# A nanobody against a DUF1273 family protein

## The starting design and its footprint

The target was a DUF1273 family protein from Candidatus Faecivivens, possibly a single domain of it. All structures and effects on binding described here were predicted by computation, not measured.

Target sequence: MPAPFDQSRKARSACFTGHRPRMLTNCRLDDLRLDLHIAIQEAVDAGYQYFYCGMAMGSDIIAGELVLALREQFPEIKLICVAPFDAQTDGWPEEWRQRYYRLRDAADEKVSLMPVRFSEGYLVRNRYMVDHSSLLIGVYNGTPWGGTAYTVRYARSQGLKIRLITPAAYRK

Starting nanobody (VHH): QVQLQESGGGLVQAGGSLRLSCAASGNTVSPDIMGWYRQAPGKEREFVAGIDDLIAFYADSVKGRFTISRDNAKNTVYLQMNSLKPEDTAVYYCAAYRFSDDSPYWGQGTQVTVSS

Modelled complex:
Amino acid sequence: MPAPFDQSRKARSACFTGHRPRMLTNCRLDDLRLDLHIAIQEAVDAGYQYFYCGMAMGSDIIAGELVLALREQFPEIKLICVAPFDAQTDGWPEEWRQRYYRLRDAADEKVSLMPVRFSEGYLVRNRYMVDHSSLLIGVYNGTPWGGTAYTVRYARSQGLKIRLITPAAYRK
Amino acid sequence: QVQLQESGGGLVQAGGSLRLSCAASGNTVSPDIMGWYRQAPGKEREFVAGIDDLIAFYADSVKGRFTISRDNAKNTVYLQMNSLKPEDTAVYYCAAYRFSDDSPYWGQGTQVTVSS
């Protein structure tokens, strides 16, 4: 069961959303890491302390890894990993599975919303993170379709501040 | 797992209207996003309109002319197409997306032809 929501904490909390590796094949990952680093650093400088990560392959795991790296310099910031259910990594390539567990094991908090897989798990996980945050940092190519697009729309509907990073391959 | 059945396509004169319908069935869990794509001859499939539990959203080329709506009780999405233009001629595909599935489900497509 997830912990009760802390209203005072929400104001200092950010969450991540972003594209999975299939949508990132045409961009330089070093450029993405730099842009994410800048966005996370800006949030740290603005007083954000709690960073909610869904640990999805691609942008989420990269963002979580950057939070861990920054935590070495800014020990007050915390990584909160939120999984929809315990079996999130079933069927993943081994590289991403290893990065997932390394990230989760190093996190300051770990939340698994259910012990078993359920159809709405990813939706509920994404809403949970947005509901606990006042800032969304998203790696988003602008397409209106898909889970990242939905999470951006939901965050807007809930009044979050939005920081979007457009991967270099999709910039006009 | 999700099966999509489109209806409502046809031939119409420019300035006219059509209403497309798409019913989702199969799995008992409703799709998270439903919507429409279209593909004209020689062009790539392009997004037209979508709807989720928050809002309806549209491609710029159809804003103000097309309206998407959803009947959640029937798992059915509708596309009301007004002020049709010859450039709207395409095969229209219903699409559904579930967050648990990484790729969309597609219907068979329905032809819409707008004559001058």

Residues are numbered sequentially along each chain, not by an antibody scheme.

The nanobody surrounded W145, a target loop residue, with I33 of CDR1, framework residues Y37 and F47, and A95 and Y97 of CDR3. CDR2 lay along the target helix carrying Y150, R153 and Y154, while its D53 formed a salt bridge with target R127. From CDR3, F99 reached target Y122 and L123, and D102 paired with target R20.

Each candidate was made from, and compared with, the best design so far, called the template. Mutations always refer to the nanobody.

## CDR2 on the Y150 helix

The first candidate carried L54I, at a CDR2 leucine that packed against target Y150, R153 and Y154. It was superior by the score and became the template. Isoleucine touched the same residues, and nanobody S100 lost contact with target Y122. The contacts did not explain the gain.

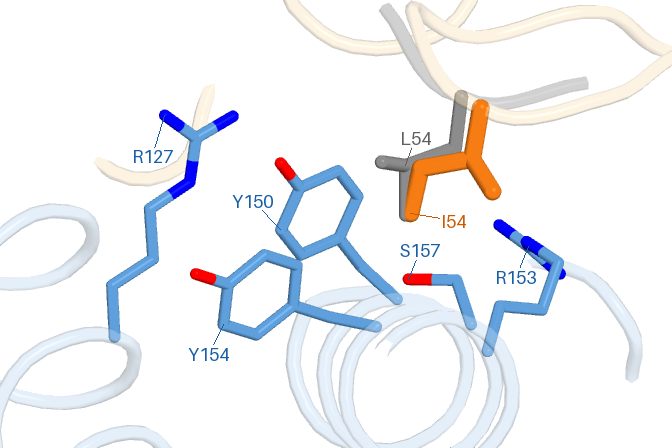
L54I near target Y150, R153 and Y154, with the old side chain gray, the new one orange and target residues blue. Only one of the repeated predictions is pictured each time, with dashes for its possible hydrogen bonds; the description keeps to bonds found in a majority of the models.

## CDR3 near W145, R20 and R22

P104D replaced a CDR3 proline that rested against target W145. Binding was predicted to be far tighter, and the mutation was carried forward. The aspartate hydrogen-bonded to W145, and nanobody S100 gained contact with target S119. A carboxylate can accept a hydrogen bond from the tryptophan's ring NH, as proline cannot, which probably contributed.

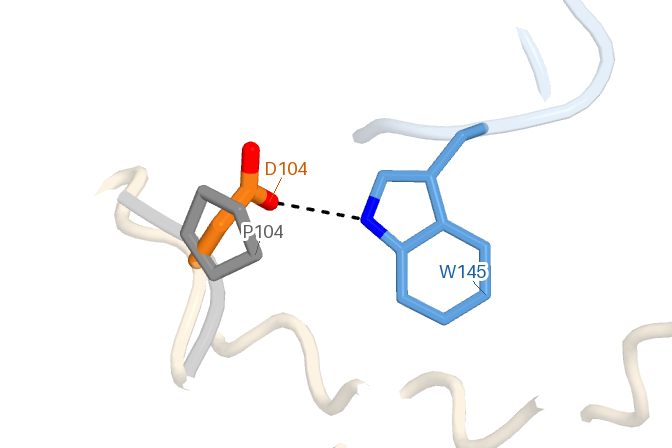
P104D beside target W145.

D102S changed a nearby aspartate that, in this template, formed a salt bridge with target R22. The candidate was about level by the score, so D102 stayed. Serine only grazed target R20. The lost bridge apparently contributed little, perhaps because water competes well for charges at the edge of an interface.

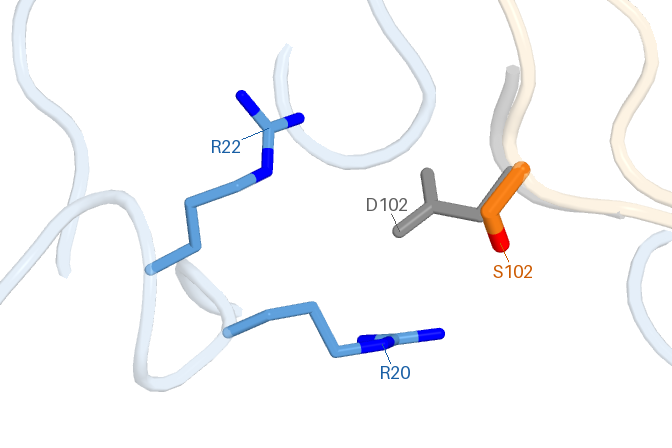
D102S with target R20 and R22.

## CDR2 and CDR3 together

I54L+R98Y combined mutations in both loops. I54 lay against target Y150, R153 and Y154, whereas R98 had no consistent partner on the target. Predicted binding hardly moved, and the template was retained. Leucine made the same contacts as isoleucine, and tyrosine, like the arginine, stayed out of the interface.

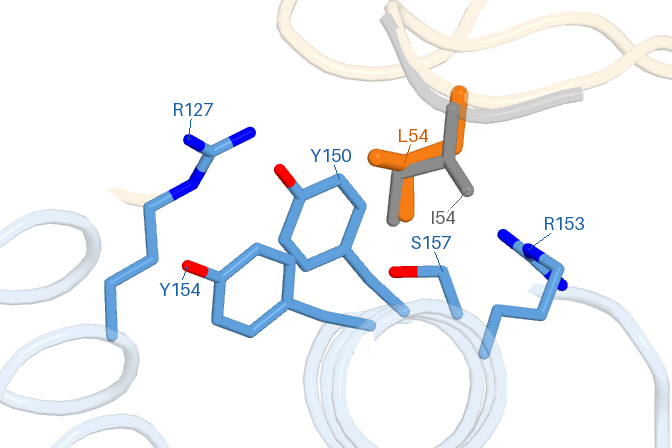
I54L with target Y150, R153 and Y154.

The next pair was D52G+F99L. In CDR2, D52 touched target Y150 and formed a salt bridge with R153; in CDR3, F99 packed against Y122, L123, G147 and Y150. The pair was expected to help, and both mutations joined L54I and P104D in the template.

Glycine only brushed Y150, and leucine kept the phenylalanine's partners except Y150. Nanobody I33 now reached Y150, and D32 and D53 reached target L123. D53 stopped packing on Y150, and I54 on Y150 and R153. In the new template, the backbone of nanobody residues 53 to 55 hydrogen-bonded to Y150. Smaller residues may have let the loops settle around this tyrosine, but neither mutation could be credited alone.

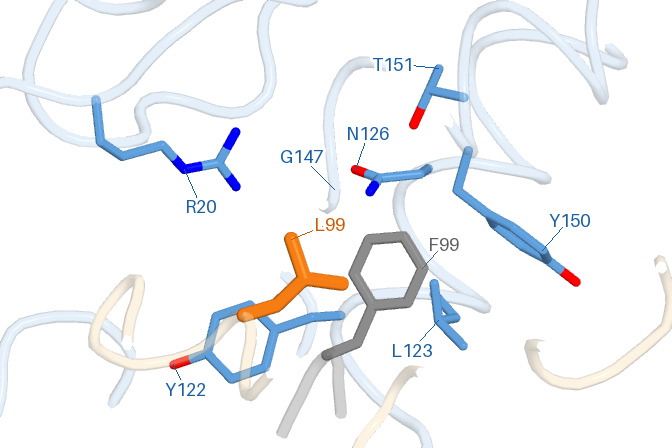
F99L among target Y122, L123, G147 and Y150.

## CDR3 against Y122

S100L enlarged a CDR3 serine that touched target Y122. This candidate was far inferior by the score and was dropped. Leucine still met Y122, and the backbone of nanobody L99 gained a hydrogen bond to target R20. In CDR2, however, D53 and I54 lost their backbone hydrogen bonds to Y150, and I54 left Y154. The added bulk may have displaced the nanobody enough to disturb the other loop.

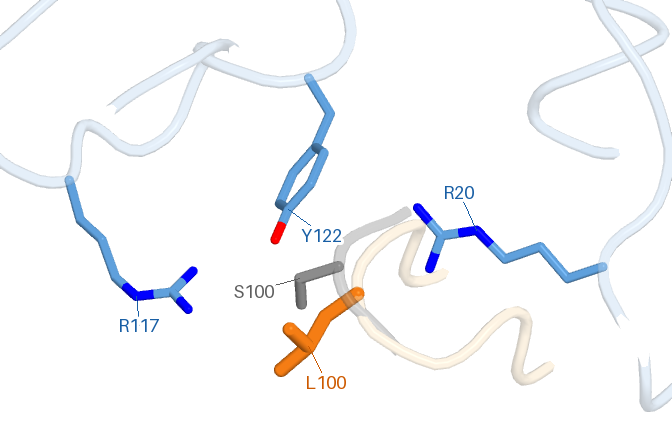
S100L with target R20, R117 and Y122.

## CDR1 and CDR2 around Y150 and W145

G52E put a long acidic side chain on the glycine that lightly touched target Y150. It was expected to hurt greatly and was not kept. No reliable binding arrangement emerged, so its contacts could not be interpreted. Crowding near Y150, or a poorly accommodated charge, was a plausible cause.

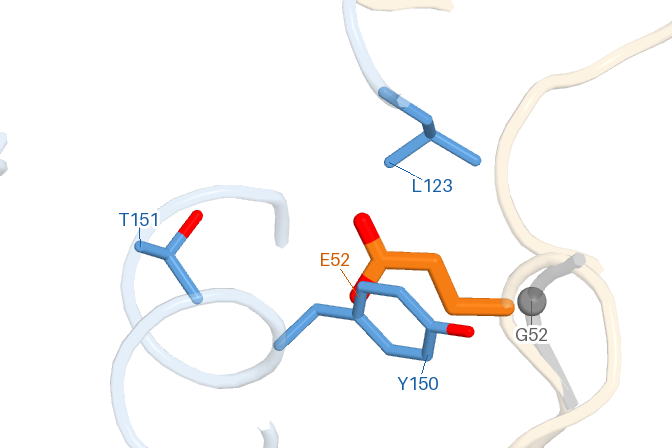
G52E laid onto the template's pose, near target L123, Y150 and T151.

In G35P+D53W, the CDR1 glycine had only marginal contact with target W145. D53 in CDR2 touched L123, formed a salt bridge with R127, and hydrogen-bonded to Y150 through both side chain and backbone. The candidate was predicted to bind far more weakly, leaving the template unchanged.

The nanobody shifted on the target. W53 lay against target S119 and E120, with a backbone hydrogen bond to E120, and P35 made no lasting contact. Framework residues found new contacts, but I33 left W145 and G146. Either the loss of the aspartate's polar bonds or proline's distortion of a strand could have been responsible.

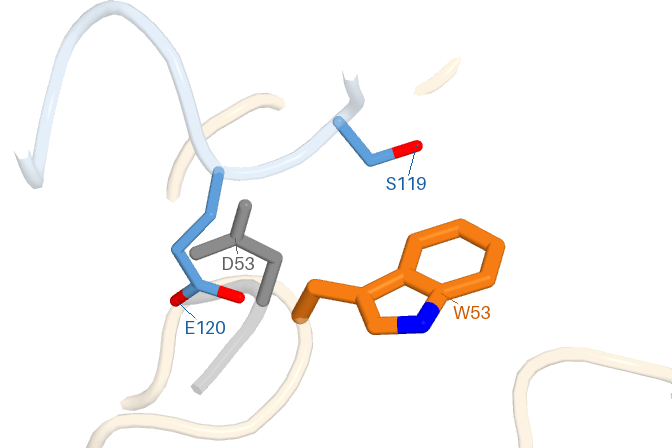
D53W near target S119 and E120, with the old binder laid onto the new pose.

G52A added just a methyl group to the glycine at the edge of target Y150. The score placed it below the template, and glycine stayed. Alanine packed on Y150, but nanobody I33 lost that contact, and the backbone hydrogen bonds from D53 and I54 disappeared. Even a small side chain seemed to hold the tyrosine away from its other partners.

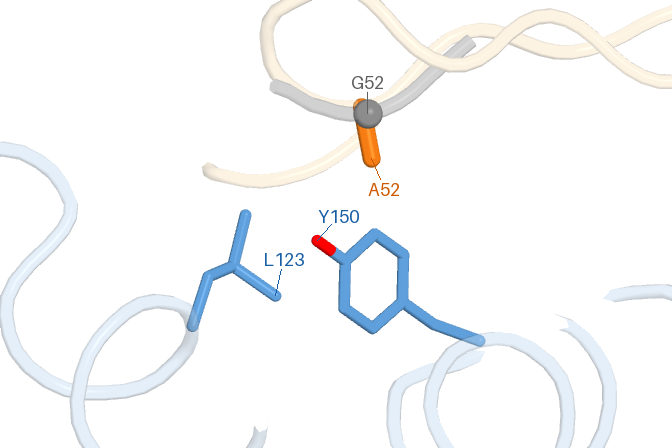
G52A with target L123 and Y150.

F57S removed a CDR2 aromatic ring that lay against target Y150 and R153. Much weaker binding was predicted, and the candidate was set aside. Serine reached only R153. Nanobody Y37 gained contacts with target P144 and I33 with L123, but I33 left G146, F47 left W145, and D53 lost its backbone bond to Y150. The ring probably supplied a broad surface that steadied the nanobody on the helix.

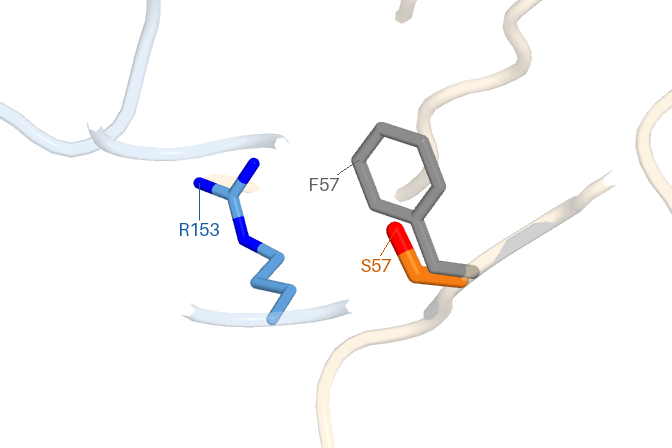
F57S beside target R153, with the old binder laid onto the new pose.

G52S tested a small polar side chain in place of the glycine skimming target Y150. It was inferior by the score, so glycine again remained. Serine packed on Y150, while nanobody I33 lost that contact and D53 lost its side-chain and backbone hydrogen bonds to the tyrosine. A new backbone bond from L99 to target R20 did not compensate. Together with alanine and glutamate, this suggested that the position needed empty space, or a backbone shape that glycine adopts most easily.

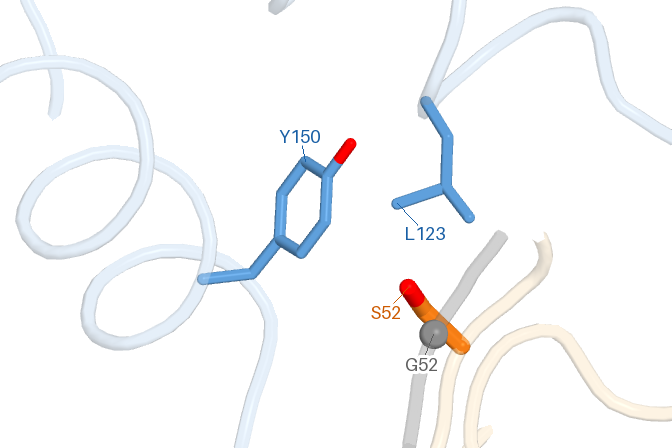
G52S with target L123 and Y150.

## CDR2 along R127, R153 and Y154

I54L was then tried alone. By now I54 packed against target R127 and Y154, with its backbone hydrogen-bonded to Y150. Predicted binding was essentially unchanged, and isoleucine was retained. Leucine kept R127 and the backbone bond but lost Y154. The earlier advantage of isoleucine therefore seemed to depend on the surrounding design.

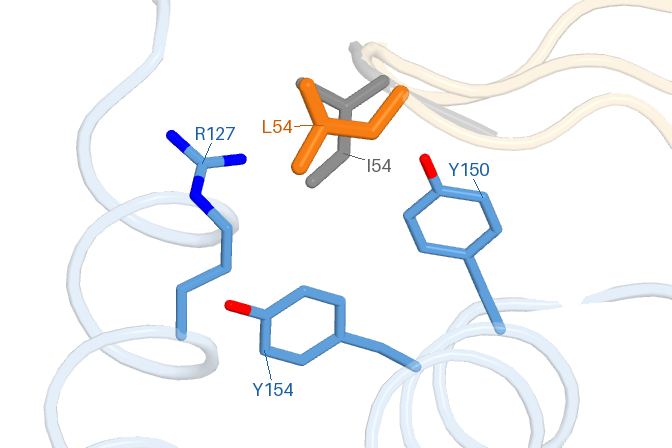
I54L with target R127, Y150 and Y154.

I54Y placed an aromatic ring at the same site, where isoleucine met target R127 and Y154 and bonded to Y150 through its backbone. This mutation was expected to hurt and was not adopted. Tyrosine kept only R127. Neighbouring D53 gained contact with target E120 but lost its hydrogen bonds to Y150, and nanobody Y97 left G147. A site that accepted either aliphatic isomer was probably too cramped for the ring.

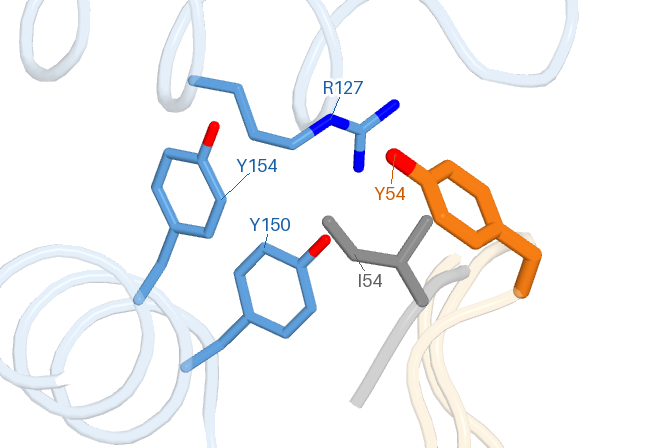
I54Y with target R127, Y150 and Y154.

F57W enlarged the ring lying on target Y150 and R153. The score was about the same, and phenylalanine stayed. Tryptophan preserved that packing and added a hydrogen bond to the backbone of target P144. Meanwhile nanobody F47 left W145, and D53 and I54 lost their backbone bonds to Y150. Gains and losses may have cancelled, so losing those bonds did not always mean a poorer prediction.

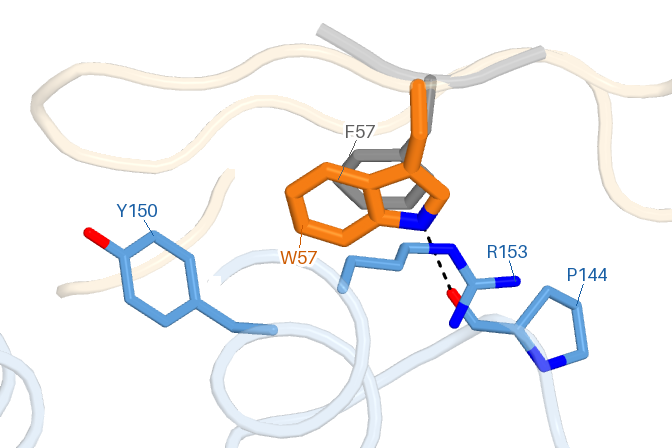
F57W with target P144, Y150 and R153.

I55T changed a CDR2 isoleucine that packed against target Y150, R153 and Y154 and hydrogen-bonded to Y150 through its backbone. The candidate was predicted to bind much more weakly and was discarded. Threonine kept the backbone bond but none of the packing. Despite some new contacts elsewhere, nanobody I33 left target W145 and G146, and F47 left P144. Both side chains are beta-branched, so the likely cause was the loss of nonpolar surface against the helix.

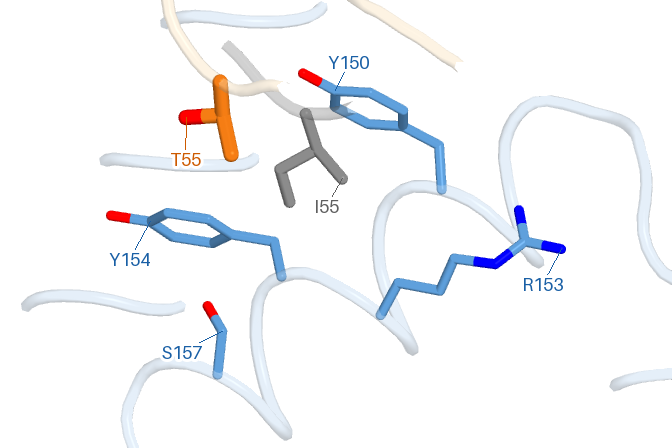
I55T with target Y150, R153, Y154 and S157.

## The resulting complex

The best design overall carried D52G+L54I+F99L+P104D. It was far superior to the starting design by the score, and its interface was predicted with confidence.

Final sequence: QVQLQESGGGLVQAGGSLRLSCAASGNTVSPDIMGWYRQAPGKEREFVAGIGDIIAFYADSVKGRFTISRDNAKNTVYLQMNSLKPEDTAVYYCAAYRLSDDSDYWGQGTQVTVSS

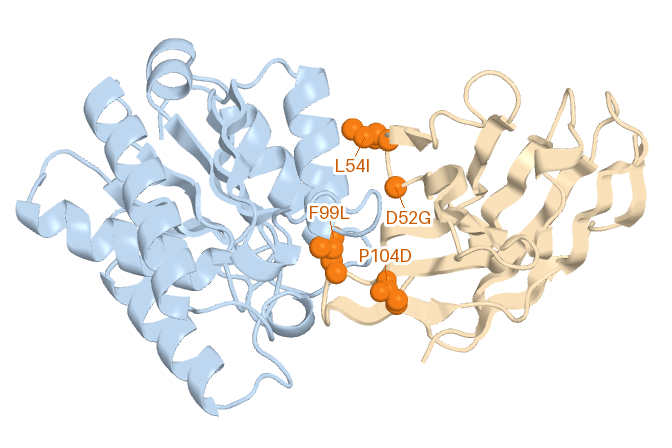
The whole final complex, with the target pale blue, the nanobody pale orange and side chains that differ from the start as orange spheres.

## What this target wants from a binder

The predictions favored a binder that enclosed both W145 and Y150 of the target. Nanobody I33, Y37, F47, A95 and Y97 provided a nonpolar seat for W145. An aspartate at 104, the single mutation with the largest predicted gain, hydrogen-bonded to W145 and in the final model also paired with target R22. The charge at 102 appeared dispensable.

Along the Y150 helix, the predictions favored glycine at nanobody position 52, isoleucine or leucine at 54, a nonpolar isoleucine at 55 and an aromatic ring at 57. D53 linked target R127 and Y150, and L99 covered Y122, L123 and G147, although neither position was varied alone.

The predictions argued against adding a side chain at 52, tyrosine at 54, leucine at 100, small polar residues at 55 or 57, and the combination G35P+D53W. A new contact was often outweighed when it came with a poorer fit around Y150.